Designing a nanobody against an NTF2 family protein from Dyella

The target is a protein of the nuclear transport factor 2 (NTF2) family from Dyella, possibly a single domain of it. The binder is a nanobody of 118 residues.

Target sequence: MDAEIALPLLETYAAAWSEPDSVKRLKMLEATWVADGTYYDPHVEVVGHQALADYMQGFQGNVPGGHFVYTTKPDGHHNFFRTHWKLLNEAKATLHVGTSFVQFTEEGRIARVTGFFGEPAAA

Starting nanobody: EVQLVESGGGLVQPGGSLRLSCAASDYTVILTFMGWYRQAPGKGREFVAAIDLFGDINYADSVKGRFTISRDNSKNTVYLQMNSLRAEDTAVYYCAAVSERRPGLMYWGQGTQVTVSS

Here is the predicted structure of the unmutated complex.
Amino acid sequence: MDAEIALPLLETYAAAWSEPDSVKRLKMLEATWVADGTYYDPHVEVVGHQALADYMQGFQGNVPGGHFVYTTKPDGHHNFFRTHWKLLNEAKATLHVGTSFVQFTEEGRIARVTGFFGEPAAA
Amino acid sequence: EVQLVESGGGLVQPGGSLRLSCAASDYTVILTFMGWYRQAPGKGREFVAAIDLFGDINYADSVKGRFTISRDNSKNTVYLQMNSLRAEDTAVYYCAAVSERRPGLMYWGQGTQVTVSS
């Protein structure tokens, strides 16, 4: 899968984390994820559009003005991509950083996101 | 669980100064963001100032040049030096932090009242 095809899907997915309208947020996920796609971070496993939209709603309540931006161009091979991101507040102060691995289907929909928070520990 | 304890609020005349402190209780957790928000009566919380894990400092435009944020060597305490205070700075000031482990959860202090009145 070409990174230039992946990028608009990844940007729509990232924007869903800060979309306050629950109907629009769900449509953004339906446009980018397969129905049984799985989101992982260190704290949760979330399956399906509605469950992920609900998790994102909780995030918005917990992190006022929080939104994600990618700090690197996505790169990948086959249908696997790695992305680096910042979590910013409304004044563009950095709340956090991390890395997410994304697996697409052959049809170009997100099947899995696996998030890692912060910088890897030094050896 | 991170607990944040603020101190240093009070009543001050316009043009005066106050210094706020906020200490985090859990030293086992790295904080990626530590700073201040404020809430005036009848308004939402607004960002004031913060330091991130890279040492980058951000201020709201309304406080630039008057407020200075700093952090102690342990990185578990932040200070907000507030100079040239104005009536519009009257608010409850909340310490806020984000831990390395939970980007999806901002921790809040109980708040400290700052009142600027003649």

The site includes a target strand carrying L95, H96 and V97, the loop from N89 to T94 that leads into it, and the neighbouring surface around H43, N62 and F117. The nanobody meets it with all three CDRs and a few framework residues. Numbering is sequential along each chain and follows no antibody scheme.

All structures and binding outcomes here are predicted by a model, not measured. Each variant mutates the nanobody and is compared with the parent, meaning the best design so far.

We begin with G104I in CDR3. The glycine has no side chain, and its backbone forms a hydrogen bond with target N62. Predicted affinity is flat. The isoleucine rests against target W17, Y55, F59 and F117, but the bond to N62 goes, along with some of the binder's contacts to target H96 and H43. The gains and losses plausibly cancel.

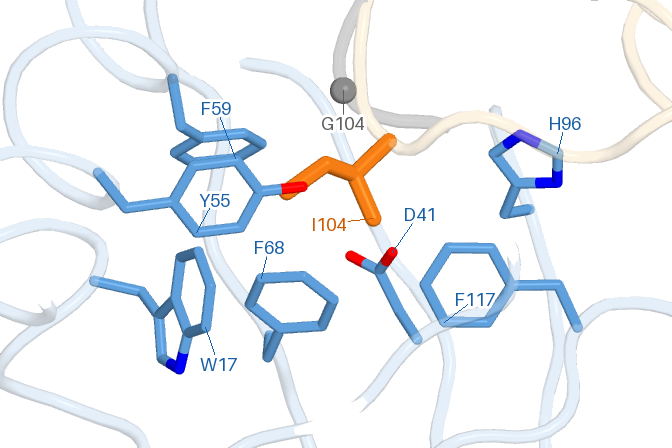
G104I near target W17, Y55, F59 and F117, with the old side chain in gray, the new one in orange and target residues in blue. Dashes in these pictures mark polar contacts in a single prediction; the discussion ignores those that don't recur across predictions.

G104H replaces the same glycine, whose contact is that backbone bond to target N62. The variant likely ranks alongside the parent as a binder. Histidine keeps the bond, lies against target W17, Y55 and F59, and hydrogen bonds to Y55. The cost of burying a polar ring among aromatic side chains may offset these additions.

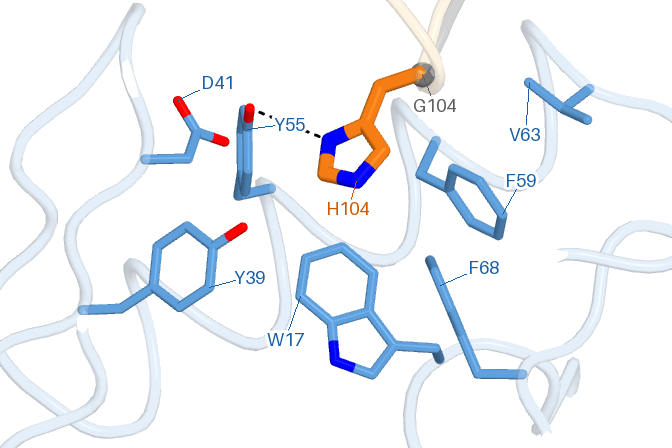
G104H with target W17, Y55, F59 and nearby residues.

F33S changes a CDR1 phenylalanine that sits against target L95. In a word, the prediction is worse, and by a large margin. Serine hardly reaches L95, and binder residues 104 and 106 both lose their backbone bonds to target N62. New CDR2 contacts with target A93 and T94 do not compensate. We can infer that the ring both covers the leucine and helps keep CDR3 seated.

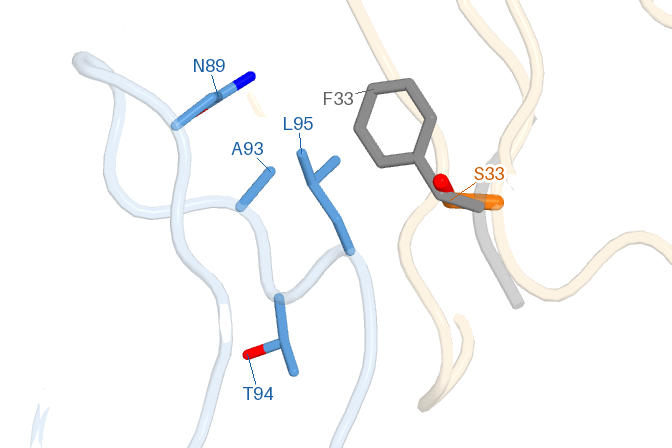
F33S with target N89, A93, T94 and L95.

G104F returns to the CDR3 glycine and its backbone bond with target N62. Predicted binding improves greatly, and this variant becomes the parent. The bond is lost, but the ring nestles among target W17, Y55, F59, F68 and F117. Elsewhere, binder F54 gains contact with target K86 and T94, while binder S99 loses its backbone bond to target H96.

Compare the three replacements. Isoleucine is nonpolar but smaller, histidine is aromatic but polar, and neither makes contact with target F68. Phenylalanine probably succeeds because it has the size, flatness and nonpolar surface to fill this aromatic pocket.

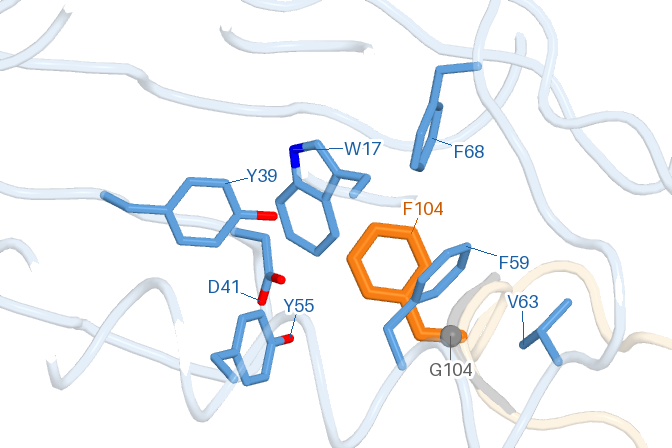
G104F with target W17, Y55, F59, F68 and nearby residues.

With F104 in place, S99D alters a CDR3 serine that only grazes target H96. The mutation is expected to leave the binder about as potent as the parent. Aspartate is just as remote from H96, and binder F54 slips off target K86. The new charge apparently has no partner on the target.

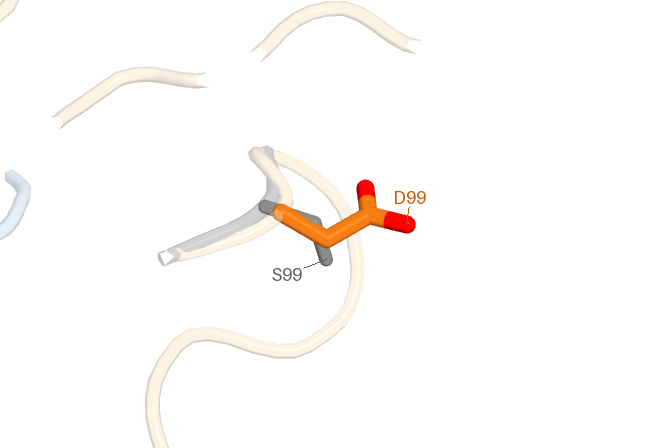
S99D, with no target residue near enough to be drawn.

S99Y puts a large ring in place of that same serine at the fringe of target H96. Modelled binding is weaker. Tyrosine makes no more contact than serine does, and the rest of the interface is unchanged, so the contacts do not explain the loss. One possibility is that its bulk disturbs the loop.

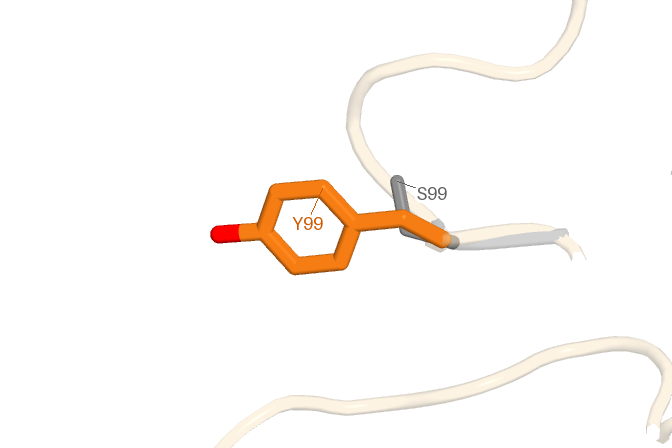
S99Y, with no target residue close enough to show.

R102L replaces a CDR3 arginine that leans on target H43. The predicted affinity holds level. Leucine leans on H43 too, while binder S99 regains its bond to target H96 and binder F54 loses target K86 and T94. The arginine's hydrocarbon stem probably matters more here than its charge.

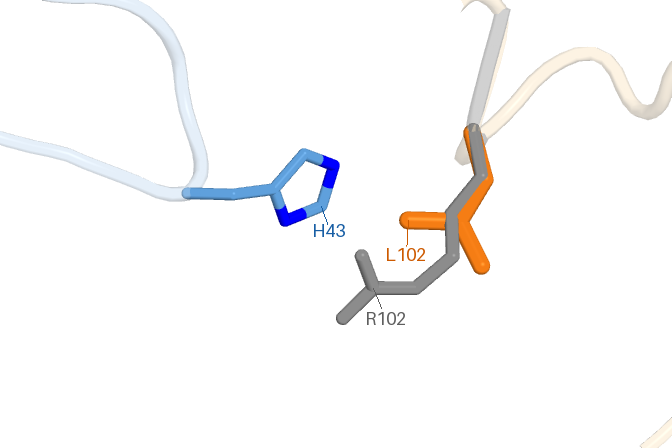
R102L beside target H43.

T32N changes a CDR1 threonine that hydrogen bonds to the backbone of target L95 and touches target H96. This variant likely ranks level with the parent. Asparagine trades those contacts for a hydrogen bond to H96. CDR2 gains contacts along target A91, A93 and T94, and binder M106 leaves L95. This looks like an exchange of interactions of similar worth.

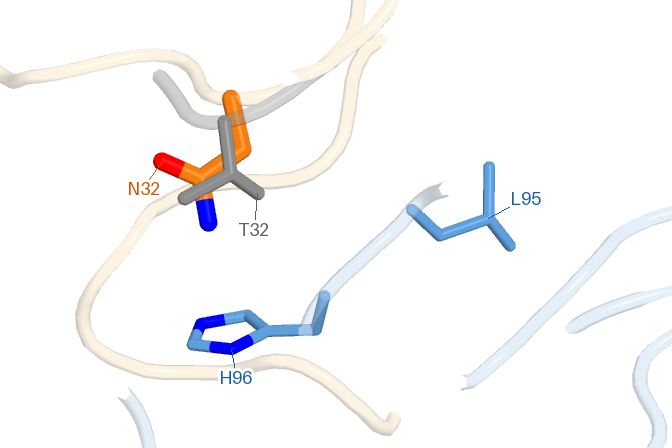
T32N beside target L95 and H96.

E100R reverses the charge of a CDR3 residue whose backbone bonds to target H96. The prediction is best summed up as neutral. Arginine preserves that bond and adds one to the backbone of target E119, and binder S99 bonds to H96 again. An extra hydrogen bond from a flexible side chain may be worth little when water can satisfy the same groups.

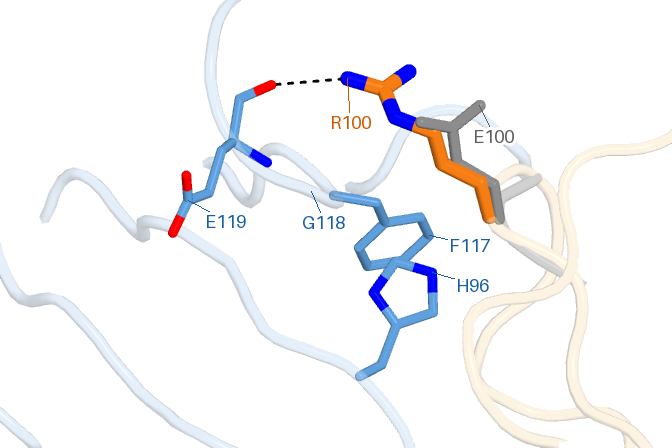
E100R with target H96, F117, G118 and E119.

R101K concerns the next CDR3 residue, an arginine whose backbone bonds to target H43. Computed binding is essentially unaffected. Lysine keeps both the bond and the positive charge, and nothing else shifts. That is reasonable for a contact made by the main chain.

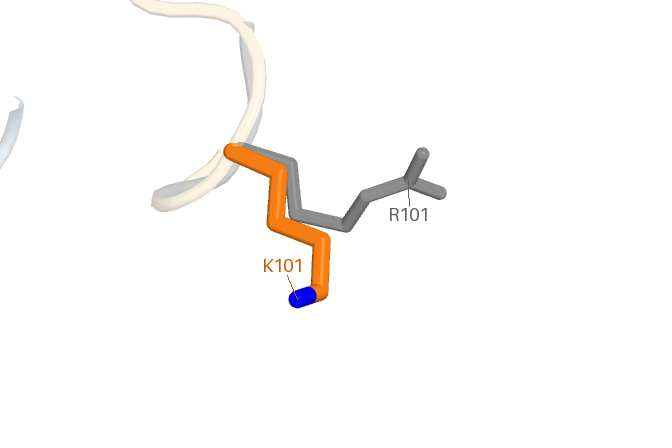
R101K, with no target residue within drawing range.

E100K again replaces the glutamate whose backbone bonds to target H96. The model suggests a binder of equal potency to the parent. The bond survives, binder S99 regains its own bond to H96, and binder F54 loses target K86. Since glutamate, arginine and lysine perform alike, charge seems unimportant at this position.

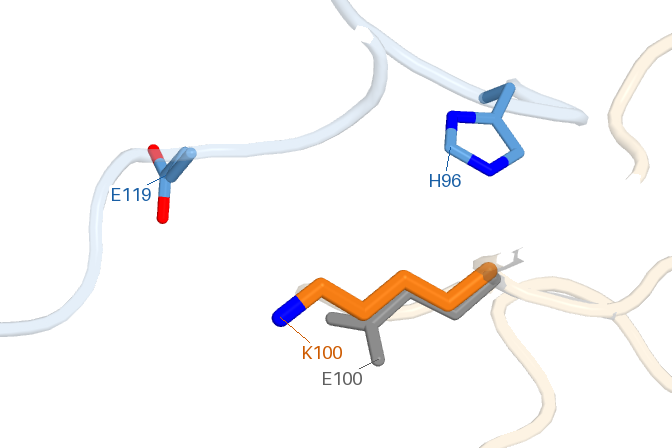
E100K with target H96 and E119.

D52F changes a CDR2 aspartate that lies against target T94. Predicted binding is about the same. The ring spreads over target T94, L95 and H96, and there are small gains elsewhere, but binder F54 loses target K86 and T94. One ring may simply be gaining contact at the expense of another.

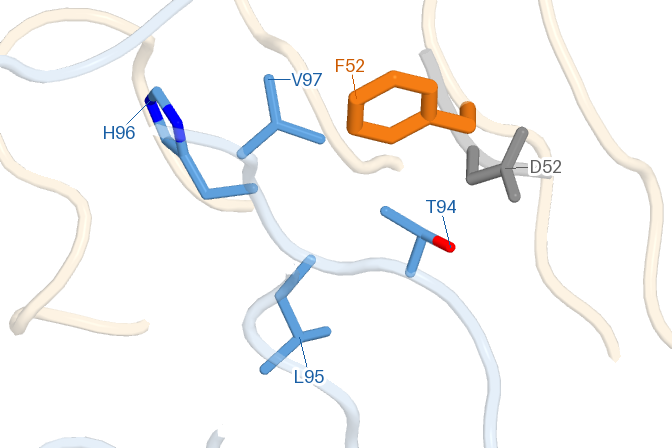
D52F along target T94, L95, H96 and V97.

L53F changes the adjacent CDR2 leucine, which also rests on target T94. Predicted affinity goes up, and this variant, carrying both F53 and F104, becomes the parent. The phenylalanine touches target T94, H96, V97 and E119, and its backbone forms a hydrogen bond with the backbone of T94. Binder D52 also gains contact with target A93. The broader side chain probably covers more of the strand while settling CDR2 against its edge.

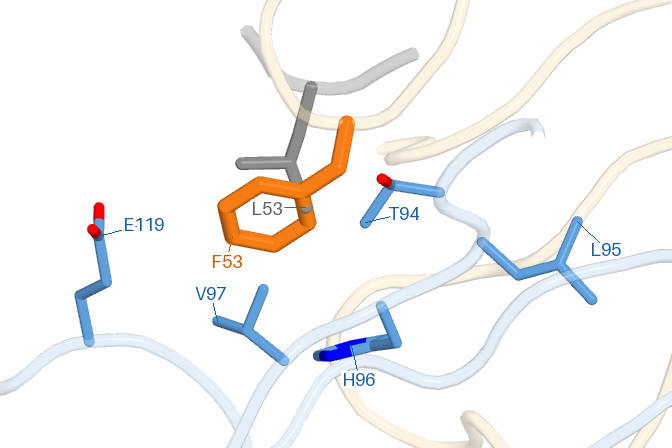
L53F with target T94, L95, H96, V97 and E119.

R101G removes the side chain from the arginine whose backbone bonds to target H43. The variant likely ranks with the new parent. Glycine makes the same bond, and no other contact changes. Together with the lysine variant, this suggests that the side chain contributes little to binding.

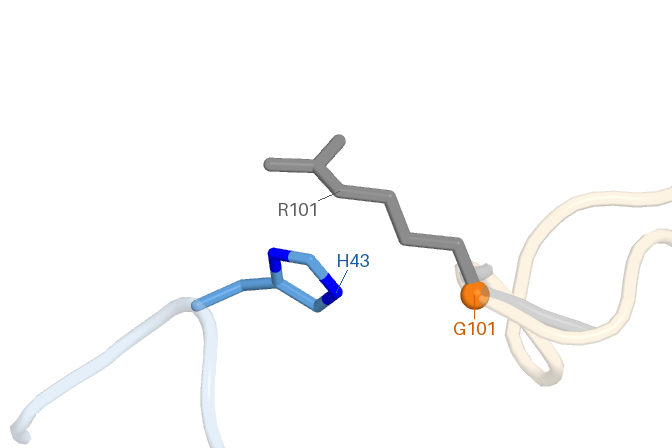
R101G beside target H43.

S99G replaces a serine that, in this parent, has a backbone bond to target H96. In a word, the predicted effect is neutral. Glycine loses the bond and only brushes H96. This bond comes and goes among variants of similar rank, so it is probably a minor one.

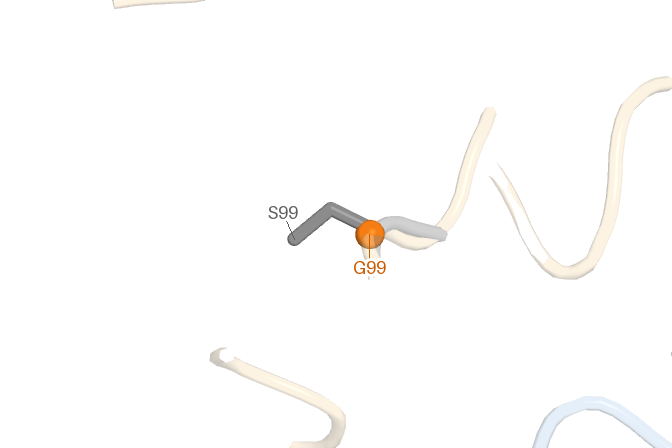
S99G, with no target residue near enough to appear.

D52M replaces the CDR2 aspartate, which now touches target A93 and T94 and hydrogen bonds to the backbone of T94. Predicted binding suffers. Methionine retains only the packing against T94, and binder F53 loses its backbone bond to T94 and its contacts with target T94 and H96. The aspartate may help hold F53 in position. That would fit the neutral result for D52F, which comes from a parent without F53 or these bonds.

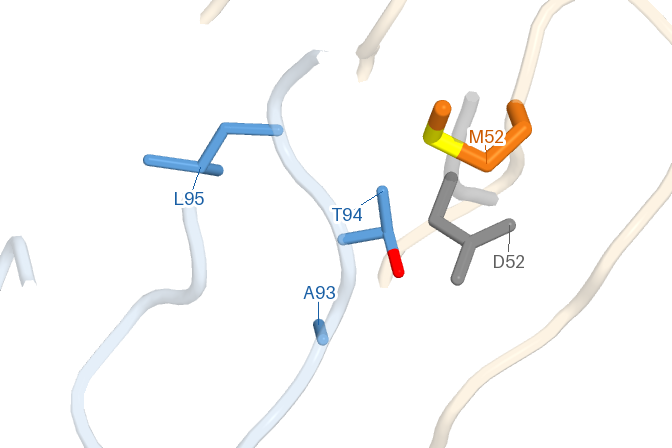
D52M with target A93, T94 and L95.

The best design overall is L53F/G104F. Its predicted binding is far better than that of the starting nanobody, and its interface is modelled with confidence.

Final nanobody: EVQLVESGGGLVQPGGSLRLSCAASDYTVILTFMGWYRQAPGKGREFVAAIDFFGDINYADSVKGRFTISRDNSKNTVYLQMNSLRAEDTAVYYCAAVSERRPFLMYWGQGTQVTVSS

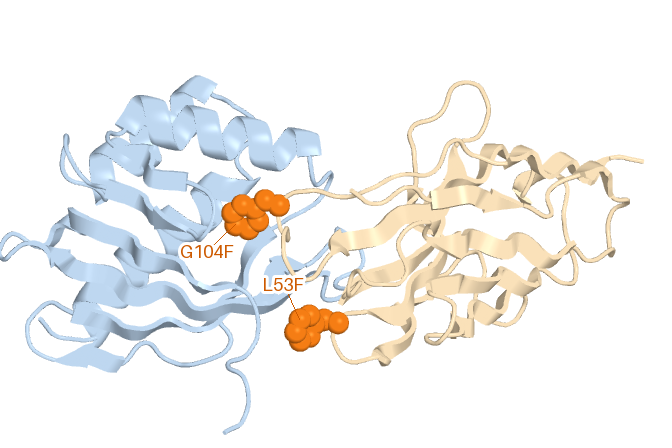
The final complex, with the target in pale blue, the binder in pale orange and the side chains changed by L53F/G104F as orange spheres.

What does this target want from a binder? The predictions favor phenylalanine at three binder positions. F104 fills the pocket of target W17, Y55, F59, F68 and F117, where isoleucine and histidine bring no gain. F33 covers target L95, and F53 lies along target T94, H96 and V97. Beside F53, they favor keeping the short, polar D52 and its bond to the target backbone.

Binder positions 100 and 101 hold target H96 and H43 through the main chain and tolerate every side chain tried. Position 102 accepts arginine or leucine, position 32 threonine or asparagine, and position 99 the small serine, aspartate or glycine. The predictions argue against shrinking F33 to serine, putting tyrosine at 99, or placing methionine at 52 next to F53. Overall, they favor well-fitted nonpolar rings over changes of charge or extra side-chain hydrogen bonds.